# Substitutions in a nanobody designed against SecB

The target was the protein-export protein SecB from Succinivibrio dextrinosolvens.

Target sequence: MSDNATSQQNQPAFDILRLYSKDCSLETPNIPQIFSKEWKPEIKIDFEAKPLKLNDETYEVDLRVTATCKIGEDVAFICEVHQAGLFLIKNVDEATLDYLLSGVAPNILFPYAREHISTLVNKATFPPLTLRPINFEAMYRSRQQEAAAKSDVANGADSEQAPQA

Starting nanobody, numbered sequentially along the chain: QVQLQESGGGLVQPGGSLRLSCAASGDDSYIYLVGWYRQAPGHQRELVAVKKRFGKPKYTESVKGRFTISRDNARKMVYLQMNSLKPEDTAVYYCNAESYRISYDGFEPDDYWGQGTQVTVSS

Co-folded model of the target and the binder:
């Protein structure tokens, strides 16, 4: 029976160190007049995940979620949350690091941001807003495919070796 | 809005070197992809190099091994080190940056461009 390879290197790691709300806001510029309108909301949701390297092994990912609700041309509310987390990430290559920060971490953060927005909107007595799931890992893969297609315009683009220092 | 400003262009002899710099300022949008493009008179703008925030750079074949793109995310700086310059490298060089906004309908990239810096390689 052949030996299992014994790792002489540090193992890859991805751990959640802390999850927290960094910032939140609710703006209701047309209260109380908006309450007299028939509830026919048009809701637009947008997201941004911003990673920040804190040290060699620690990163913050800040997921901003912004919900804008209009009735006709009138804003009923603008609700924004910054749900963040500290992550331990070590012994991974750059492509894996990018995937963890831009896909996996936002997926972990999103349920907390969803709950926070629902709570804030309820404070203004609007009907509950429960955001449906979103797949940040799939969005990451789509961005990677578009970035690769863009670089292929040069017809000489190469994802291989970096130049020597 | 993100604003990009290039510097470091100039006149250099063949075989020489230049280092281009690009400073980003403005709002704190997440810049996913940066790049350098160039445009010679009478030609279309062409890609020179691109780099994601966390990843290996990519280069067009004509500059591979001679040019090196790098970025300093903390200082919001992008660099292009150009070595072994040739007369065909003469062009206006543009810094480019992309960010993305994500929605349930997908995503849409936002492009930002600098004003350009002239690089002239003459014998």
């Amino acid at each position: 029976m052949s030996d299992n390879a014994t790792s002489q290197q540090n193992q890859p790691a991805f751990d959640i160190l802390r999850l927290y709300s960094k910032d939140c806001s609710l703006e209701t510029p047309n209260i109380p007049q908006i309450f007299s309108k028939e509830w026919k909301p048009e809701i637009k949701i947008d997201f941004e995940a911003k990673p920040l390297k804190l040290n060699d092994e620690t990163y913050e990912v800040d997921l901003r979620v912004t919900a804008t609700c209009k009735i006709g041309e009138d804003v009923a509310f603008i609700c924004e949350v910054h749900q963040a987390g500290l992550f331990l990430i070590k012994n991974v290559d750059e492509a894996t690091l990018d995937y963890l920060l831009s896909g996996v971490a936002p997926n972990i953060l999103f349920p907390y941001a969803r709950e926070h927005i629902s709570t804030l909107v309820n404070k203004a007595t609007f009907p509950p807003l429960t955001l449906r799931p979103i797949n940040f890992e799939a969005m990451y893969r789509s961005r990677q495919q578009e970035a690769a297609a863009k670089s292929d315009v040069a017809n000489g683009a190469d994802s291989e070796q970096a130049p020597q220092a | 809005q993100v604003q990009l400003q290039e510097s470091g262009g100039g006149l250099v002899q063949p075989g020489g070197s230049l280092r281009l710099s690009c400073a980003a300022s403005g709002d704190d949008s997440y810049i996913y992809l940066v790049g350098w493009y160039r445009q010679a008179p009478g030609h279309q703008r062409e890609l020179v190099a691109v780099k994601k925030r966390f990843g290996k750079p990519k280069y067009t074949e004509s500059v591979k091994g001679r040019f090196t793109i790098s970025r300093d995310n903390a200082r919001k700086m992008v660099y292009l080190q150009m070595n072994s310059l040739k007369p065909e490298d003469t062009a206006v060089y543009y810094c480019n940056a992309e960010s993305y906004r994500i929605s349930y309908d997908g995503f849409e990239p936002d492009d930002y461009w600098g004003q350009g810096t002239q690089v002239t390689v003459s014998s």

All structures, and whether each substitution strengthened, weakened or maintained binding, were computed rather than measured.

## Round 1: Lys56 to Thr, Ser99 to Arg

In the starting binder, Lys56 in CDR2 only grazed target Glu94, and Ser99 in CDR3 had no lasting contact. With threonine and arginine in their places, predicted affinity rose, and both were kept.

Thr56 stayed peripheral, but Arg99 formed a salt bridge with target Glu48, which probably outweighed its closeness to the target's positive Arg64. Binder Glu98 also gained a salt bridge with target Arg143, while binder Tyr30 lost a backbone hydrogen bond to Glu48.

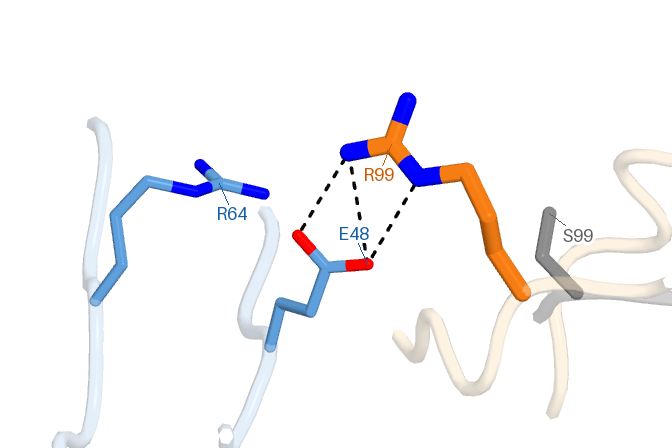
Ser99 to Arg, with the old side chain in gray, the new one in orange, and target Glu48 and Arg64 in blue. Each close-up shows one of several predicted models, with close polar atoms joined by dashes; the description keeps to bonds found in a majority of the models.

## Round 2: Ser29 to Asp, Ile102 to Tyr

Ser29 in CDR1 hydrogen-bonded to target Glu48. Ile102 in CDR3 paired backbones with target Phe47 and nestled against Phe47, Phe136 and Met139. By the model, the variant was less likely to bind than the best design so far, and it was dropped.

Asp29 made a salt bridge with target Lys50. Tyr102 kept the backbone bond but lost Phe136, suggesting that its hydroxyl suited this hydrophobic patch poorly, although neither substitution was tested alone.

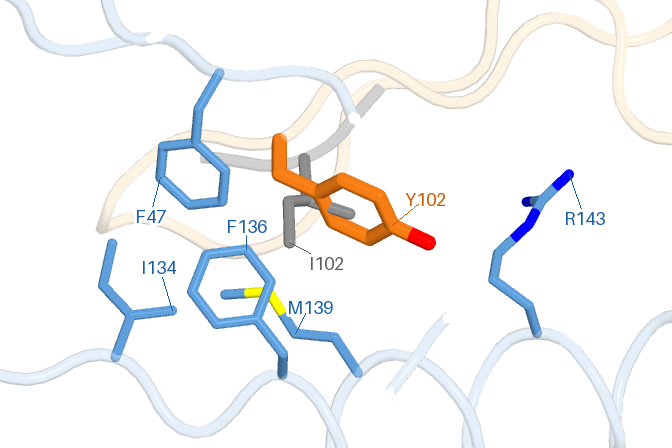
Ile102 to Tyr among target Phe47, Ile134, Phe136 and Met139.

## Round 3: Tyr32 to Leu, Tyr100 to Pro

Binder Tyr32 hydrogen-bonded to target Asp98 and Gln144. Binder Tyr100 rested against target Ser102, Tyr140 and Arg143 and bonded to the Tyr140 backbone. Predicted affinity fell sharply, so both tyrosines stayed.

The variant could not be placed reliably on SecB. Removing both rings may have cost too much packing, and proline, which restricts the backbone and lacks an amide hydrogen, may have distorted CDR3.

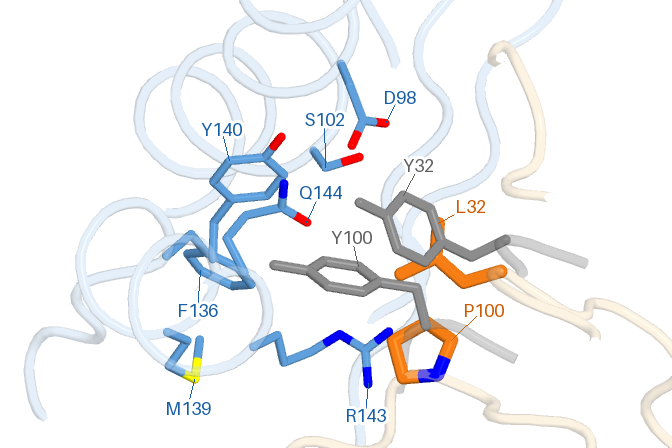
Tyr32 to Leu and Tyr100 to Pro, with target Asp98, Ser102, Tyr140, Arg143 and Gln144.

## Round 4: Tyr104 to Asn, Gly106 to Arg

In CDR3, Tyr104 lay against target Ile45, Phe47, Arg132 and Ile134 and hydrogen-bonded to the Arg132 backbone, while Gly106 brushed target Met139. Predicted affinity was about unchanged, and the pair was not adopted.

Asn104 gave up the ring's packing but bonded to the backbone of target Ile45 through both its backbone and its side chain, which plausibly compensated. Arg106 still only skimmed Met139.

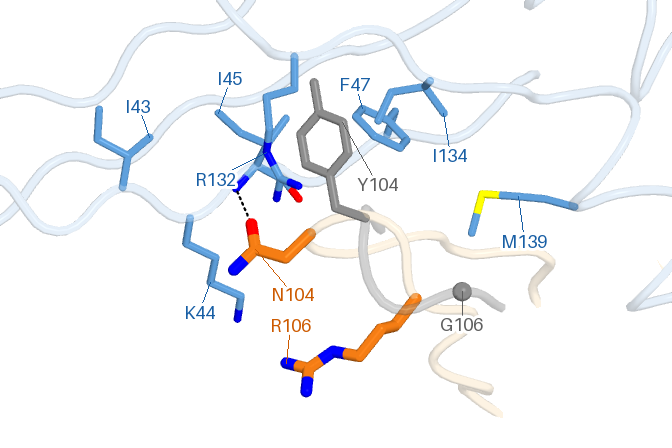
Tyr104 to Asn and Gly106 to Arg near target Ile45, Phe47, Arg132, Ile134 and Met139.

## Round 5: Tyr30 to Leu, Tyr104 to Arg

Binder Tyr30 leaned on target Lys50 and Pro51, and binder Tyr104 covered the patch around target Ile45 and Ile134. The model found the variant far less likely to bind, and it was discarded.

No dependable complex emerged. Arginine would bring a positive charge to a largely nonpolar site beside target Arg132, which might explain why it fared differently from neutral asparagine. Losing the Tyr30 ring could also have been responsible.

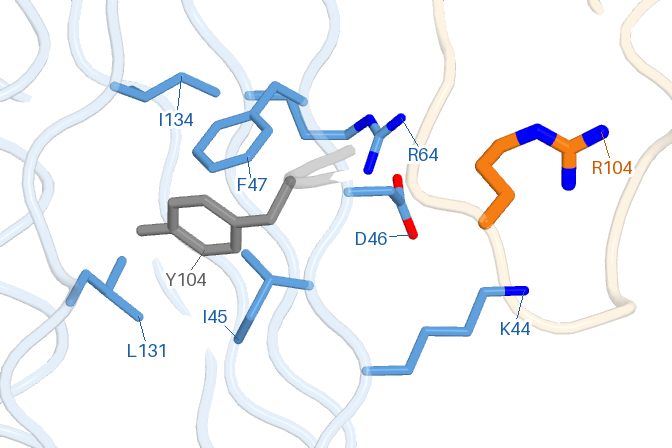
Tyr104 to Arg, laid onto the earlier design's pose, with target Lys44, Ile45, Phe47 and Ile134.

## Round 6: Ile102 to Phe, Ser103 to Thr

Binder Ile102 sat against target Phe47, Phe136 and Met139, while its neighbor Ser103 made only glancing contacts nearby. This pair raised predicted affinity and gave the new best design so far.

Phe102 preserved isoleucine's contacts, including the backbone bond to Phe47, and also reached target Ile134. Binder Tyr100 gained a backbone pairing with target Ala49. Since Thr103 remained marginal, the likelier explanation was a nonpolar ring filling the hydrophobic patch more completely, though the two effects were not separated.

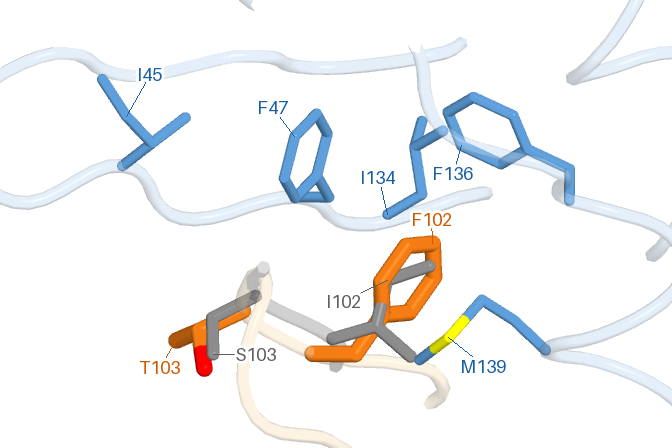
Ile102 to Phe and Ser103 to Thr beside target Ile45, Phe47, Ile134, Phe136 and Met139.

## Round 7: Arg99 to Lys, Phe102 to Leu

Binder Arg99 held the salt bridge to target Glu48, and binder Phe102 spanned the hydrophobic patch. Exchanging them for lysine and leucine brought a steep fall in predicted affinity, and neither was kept.

The model settled on no convincing arrangement. Charge and hydrophobicity were conserved, so shape may have mattered: lysine lacks arginine's broad hydrogen-bonding group, and leucine covers less surface than phenylalanine.

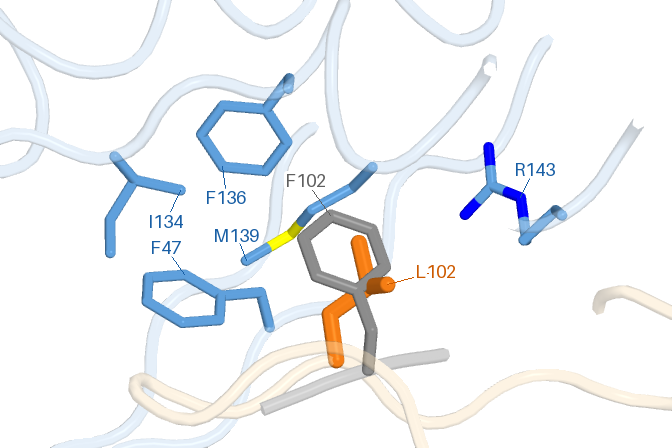
Phe102 to Leu with target Phe47, Ile134, Phe136 and Met139.

## Round 8: Phe102 to Leu, Tyr104 to Arg

The binder's Phe102 and Tyr104 rings both touched target Phe47 and Ile134. Without them, the design was much less likely to bind, by the model, and was set aside.

Its position on the target was uncertain. Each substitution had already appeared in a different unfavorable pair, which cast suspicion on both without isolating either. Together they probably stripped too much nonpolar surface from CDR3.

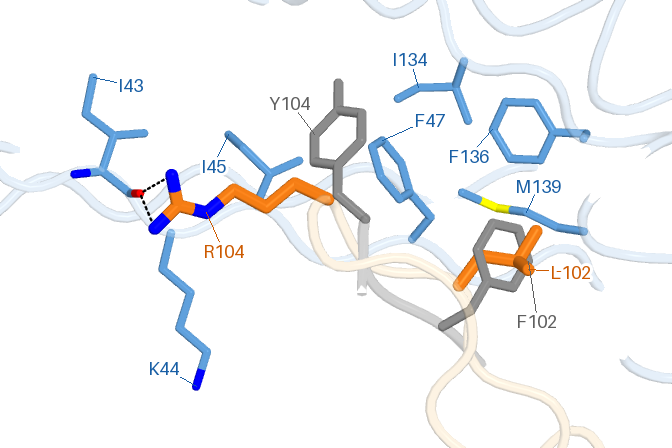
Phe102 to Leu and Tyr104 to Arg near target Ile45, Phe47, Ile134, Phe136 and Met139.

## Round 9: Tyr30 to Gly, Arg101 to Tyr

Binder Tyr30 rested on target Lys50. Binder Arg101 lay along target Asp46 and Glu48, forming a salt bridge with Asp46 despite the nearby target Arg64. Predicted affinity dropped a long way, and the best design so far stood.

There was no trustworthy pose to inspect. Tyrosine could not replace the salt bridge, and glycine would remove packing and loosen CDR1, so either might have caused the loss.

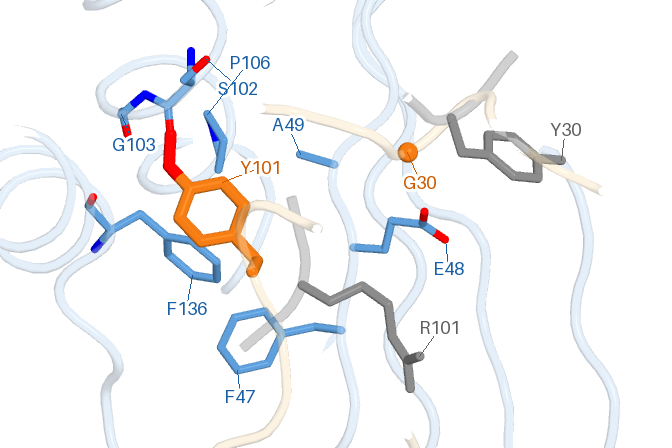
Arg101 to Tyr and Tyr30 to Gly, with target Phe47, Glu48, Ala49 and Phe136.

## Round 10: Phe102 to Tyr, Phe107 to Met

Binder Phe102 occupied the hydrophobic patch, and binder Phe107 pressed against target Met139 and Arg143. Predicted affinity fell, so both phenylalanines remained.

The binder shifted, and its Tyr100 lost the pairing with target Ala49. Met107 touched target Ser142, Arg143 and Glu146, while Tyr102 lost target Ile134 and Phe136. The resemblance to round 2 supported the idea that a hydroxyl was unwelcome at binder position 102.

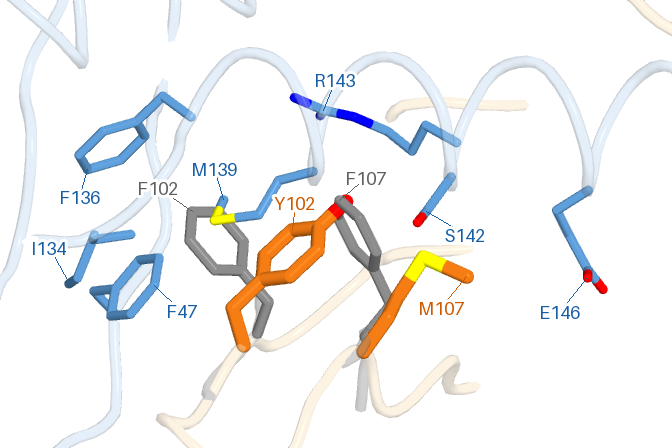
Phe102 to Tyr and Phe107 to Met among target Phe47, Ile134, Phe136, Met139, Arg143 and Glu146.

## Round 11: Tyr32 to Trp, Gly106 to Leu

Binder Tyr32 contacted target Asp98 and Arg143, hydrogen-bonding to the former, while binder Gly106 scarcely reached target Met139. Binding became far less likely in the model, and the variant was rejected.

No bound geometry could be assigned with confidence. Because position 106 had accommodated arginine in round 4, crowding by tryptophan seemed the likelier cause, though leucine could not be excluded.

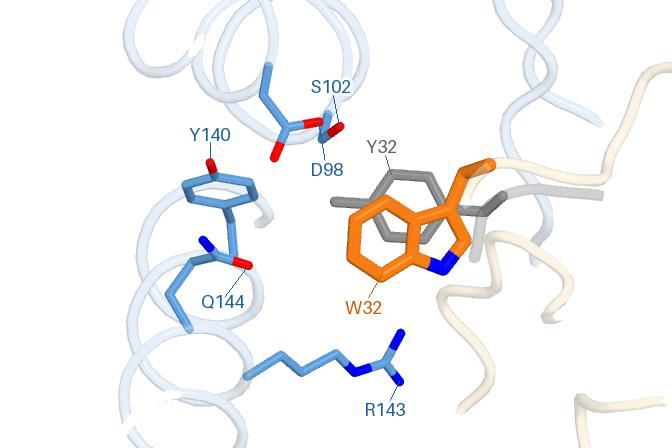
Tyr32 to Trp beside target Asp98, Tyr140, Arg143 and Gln144.

## Round 12: Tyr32 to Phe, Arg53 to His

These substitutions removed the binder's Tyr32 hydroxyl, which bonded to target Asp98, and replaced a CDR2 arginine that grazed target Pro51. Predicted affinity held roughly level, and the best design so far was retained.

Phe32 lost Asp98 but stayed against target Arg143, and His53 had no persistent partner. This suggested that the ring's fit mattered more at position 32 than the hydrogen bond.

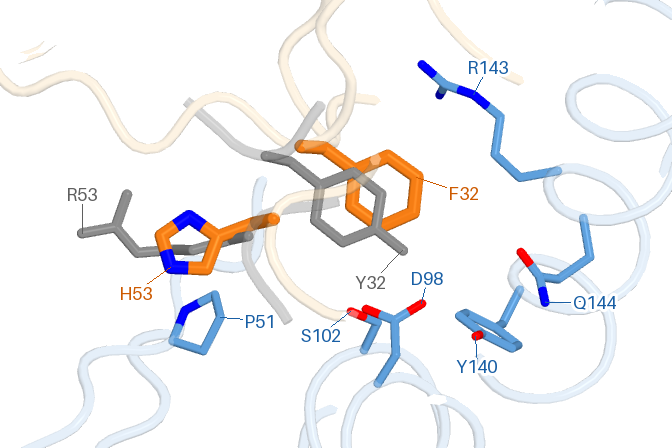
Tyr32 to Phe and Arg53 to His, with target Pro51, Asp98, Arg143 and Gln144.

## Round 13: Leu33 to Ile, Tyr59 to Asp

The binder's Leu33 and Tyr59 made only faint contact with target Arg143 and Asn155, respectively. Predicted affinity fell heavily, and neither substitution went forward.

Neither new residue touched the target steadily, but the binder moved, losing backbone hydrogen bonds from its Gly55 to target Glu94 and from its Tyr100 to target Ala49. The substituted residues' own contacts did not explain so large a loss; the originals may have supported the loops.

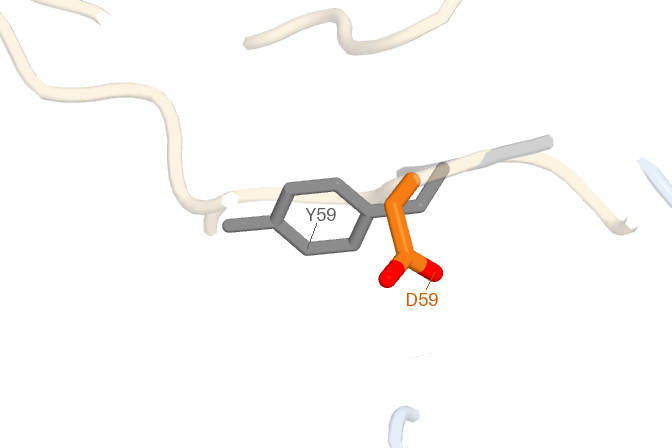
Tyr59 to Asp, with the old binder laid onto the new pose and no target residue near enough to draw.

## Round 14: Lys52 to Gln, Lys58 to His

In CDR2, Lys52 formed a salt bridge with target Asp98 and hydrogen bonds with target Tyr140 and Gln144, whereas Lys58 had no regular partner. The model rated this variant much less likely to bind, and both lysines stayed.

Gln52 kept only the bond to Gln144, and His58 brushed the target around Ala148. Losing the positive charge opposite Asp98 was the most plausible cause.

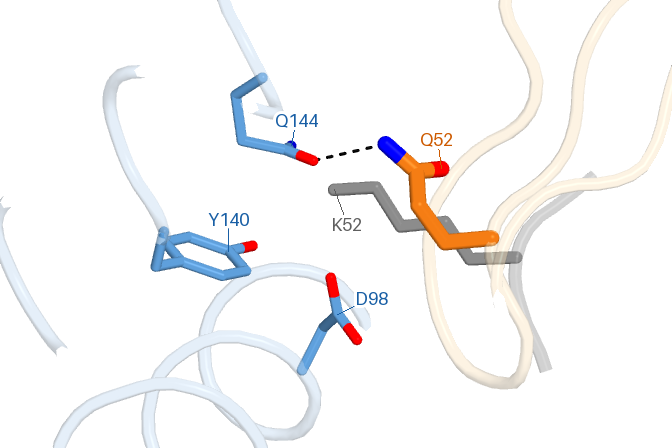
Lys52 to Gln facing target Asp98, Tyr140 and Gln144.

## Round 15: Ser29 to Asp, Glu108 to Ile

In the best design so far, neither Ser29 nor Glu108 touched the target consistently. Predicted affinity rose on replacing them, and both substitutions were carried forward.

Asp29 made no lasting contact, Ile108 just reached target Asp46, and binder Tyr30 gained a hydrogen bond to the backbone of target Pro51. These contacts explained little, though removing a negative charge near Asp46 may have helped. Asp29's presence here also pointed toward Tyr102 as the problem in round 2.

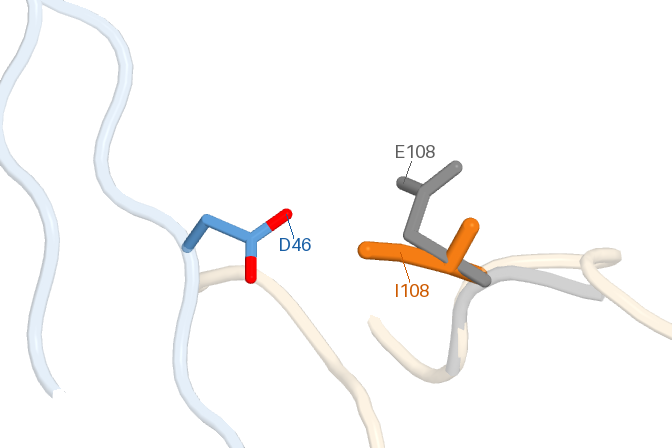
Glu108 to Ile near target Asp46.

## Round 16: Tyr32 to Arg, Pro57 to Ala

Binder Tyr32 hydrogen-bonded to target Asp98 and Gln144, while Pro57 in CDR2 had no stable contact. A large fall in predicted affinity followed, and the pair was discarded.

Arg32 gained a salt bridge with Asp98 but lay close to target Arg143, and binder Asp28 lost its salt bridge with target Lys50. Repulsion and the missing ring may have unsettled CDR1, although removing proline could also have loosened CDR2.

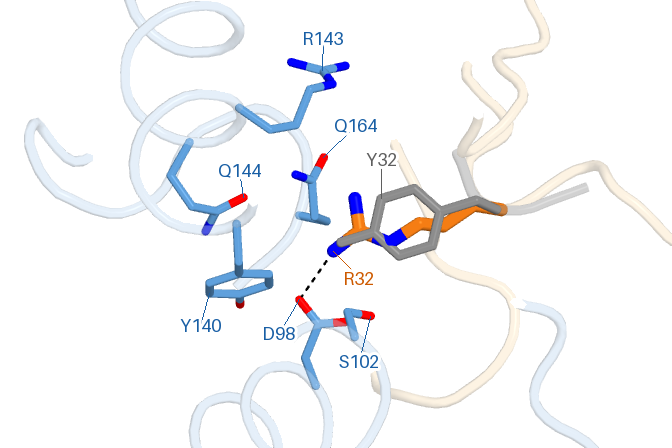
Tyr32 to Arg among target Asp98, Tyr140, Arg143 and Gln144.

## The resulting design

The best design overall came from round 15 and had far higher predicted affinity than the start, with a confidently modelled interface. It carried Ser29 to Asp, Lys56 to Thr, Ser99 to Arg, Ile102 to Phe, Ser103 to Thr and Glu108 to Ile.

Final sequence: QVQLQESGGGLVQPGGSLRLSCAASGDDDYIYLVGWYRQAPGHQRELVAVKKRFGTPKYTESVKGRFTISRDNARKMVYLQMNSLKPEDTAVYYCNAERYRFTYDGFIPDDYWGQGTQVTVSS

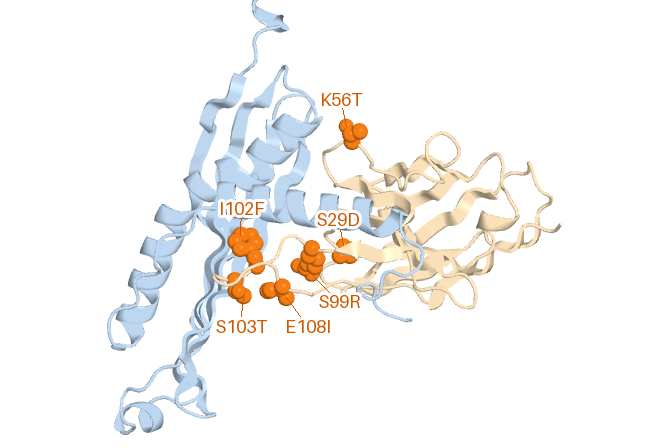
The whole final complex, with SecB in pale blue, the binder in pale orange and side chains that differ from the start as orange spheres.

## What the predictions favored against SecB

Substitutions came in pairs, so preferences at single positions remained inferences. The predictions favored a CDR3 whose backbone, at Tyr100 and Phe102, paired with the target strand at Ala49 and Phe47. Phenylalanine suited binder position 102 best, covering target Phe47, Ile134, Phe136 and Met139. Binder position 104 accepted a neutral residue that either packed, like tyrosine, or bonded to the target backbone, like asparagine.

Around this core, the model favored complementary charges: binder Arg99 with target Glu48, binder Arg101 with target Asp46, and binder Lys52 with target Asp98. The favored binders also had tyrosine or phenylalanine at 32 and kept the rings of Tyr30, Phe107 and Phe54, the last of which was never varied.

The binder choices to avoid, by these predictions, were tyrosine or leucine at 102, arginine at 104, proline at 100, a neutral residue such as glutamine at 52, and leucine, tryptophan or arginine at 32. Sparse contact did not make a position safe to change, as the binder's Leu33 and Tyr59 together showed.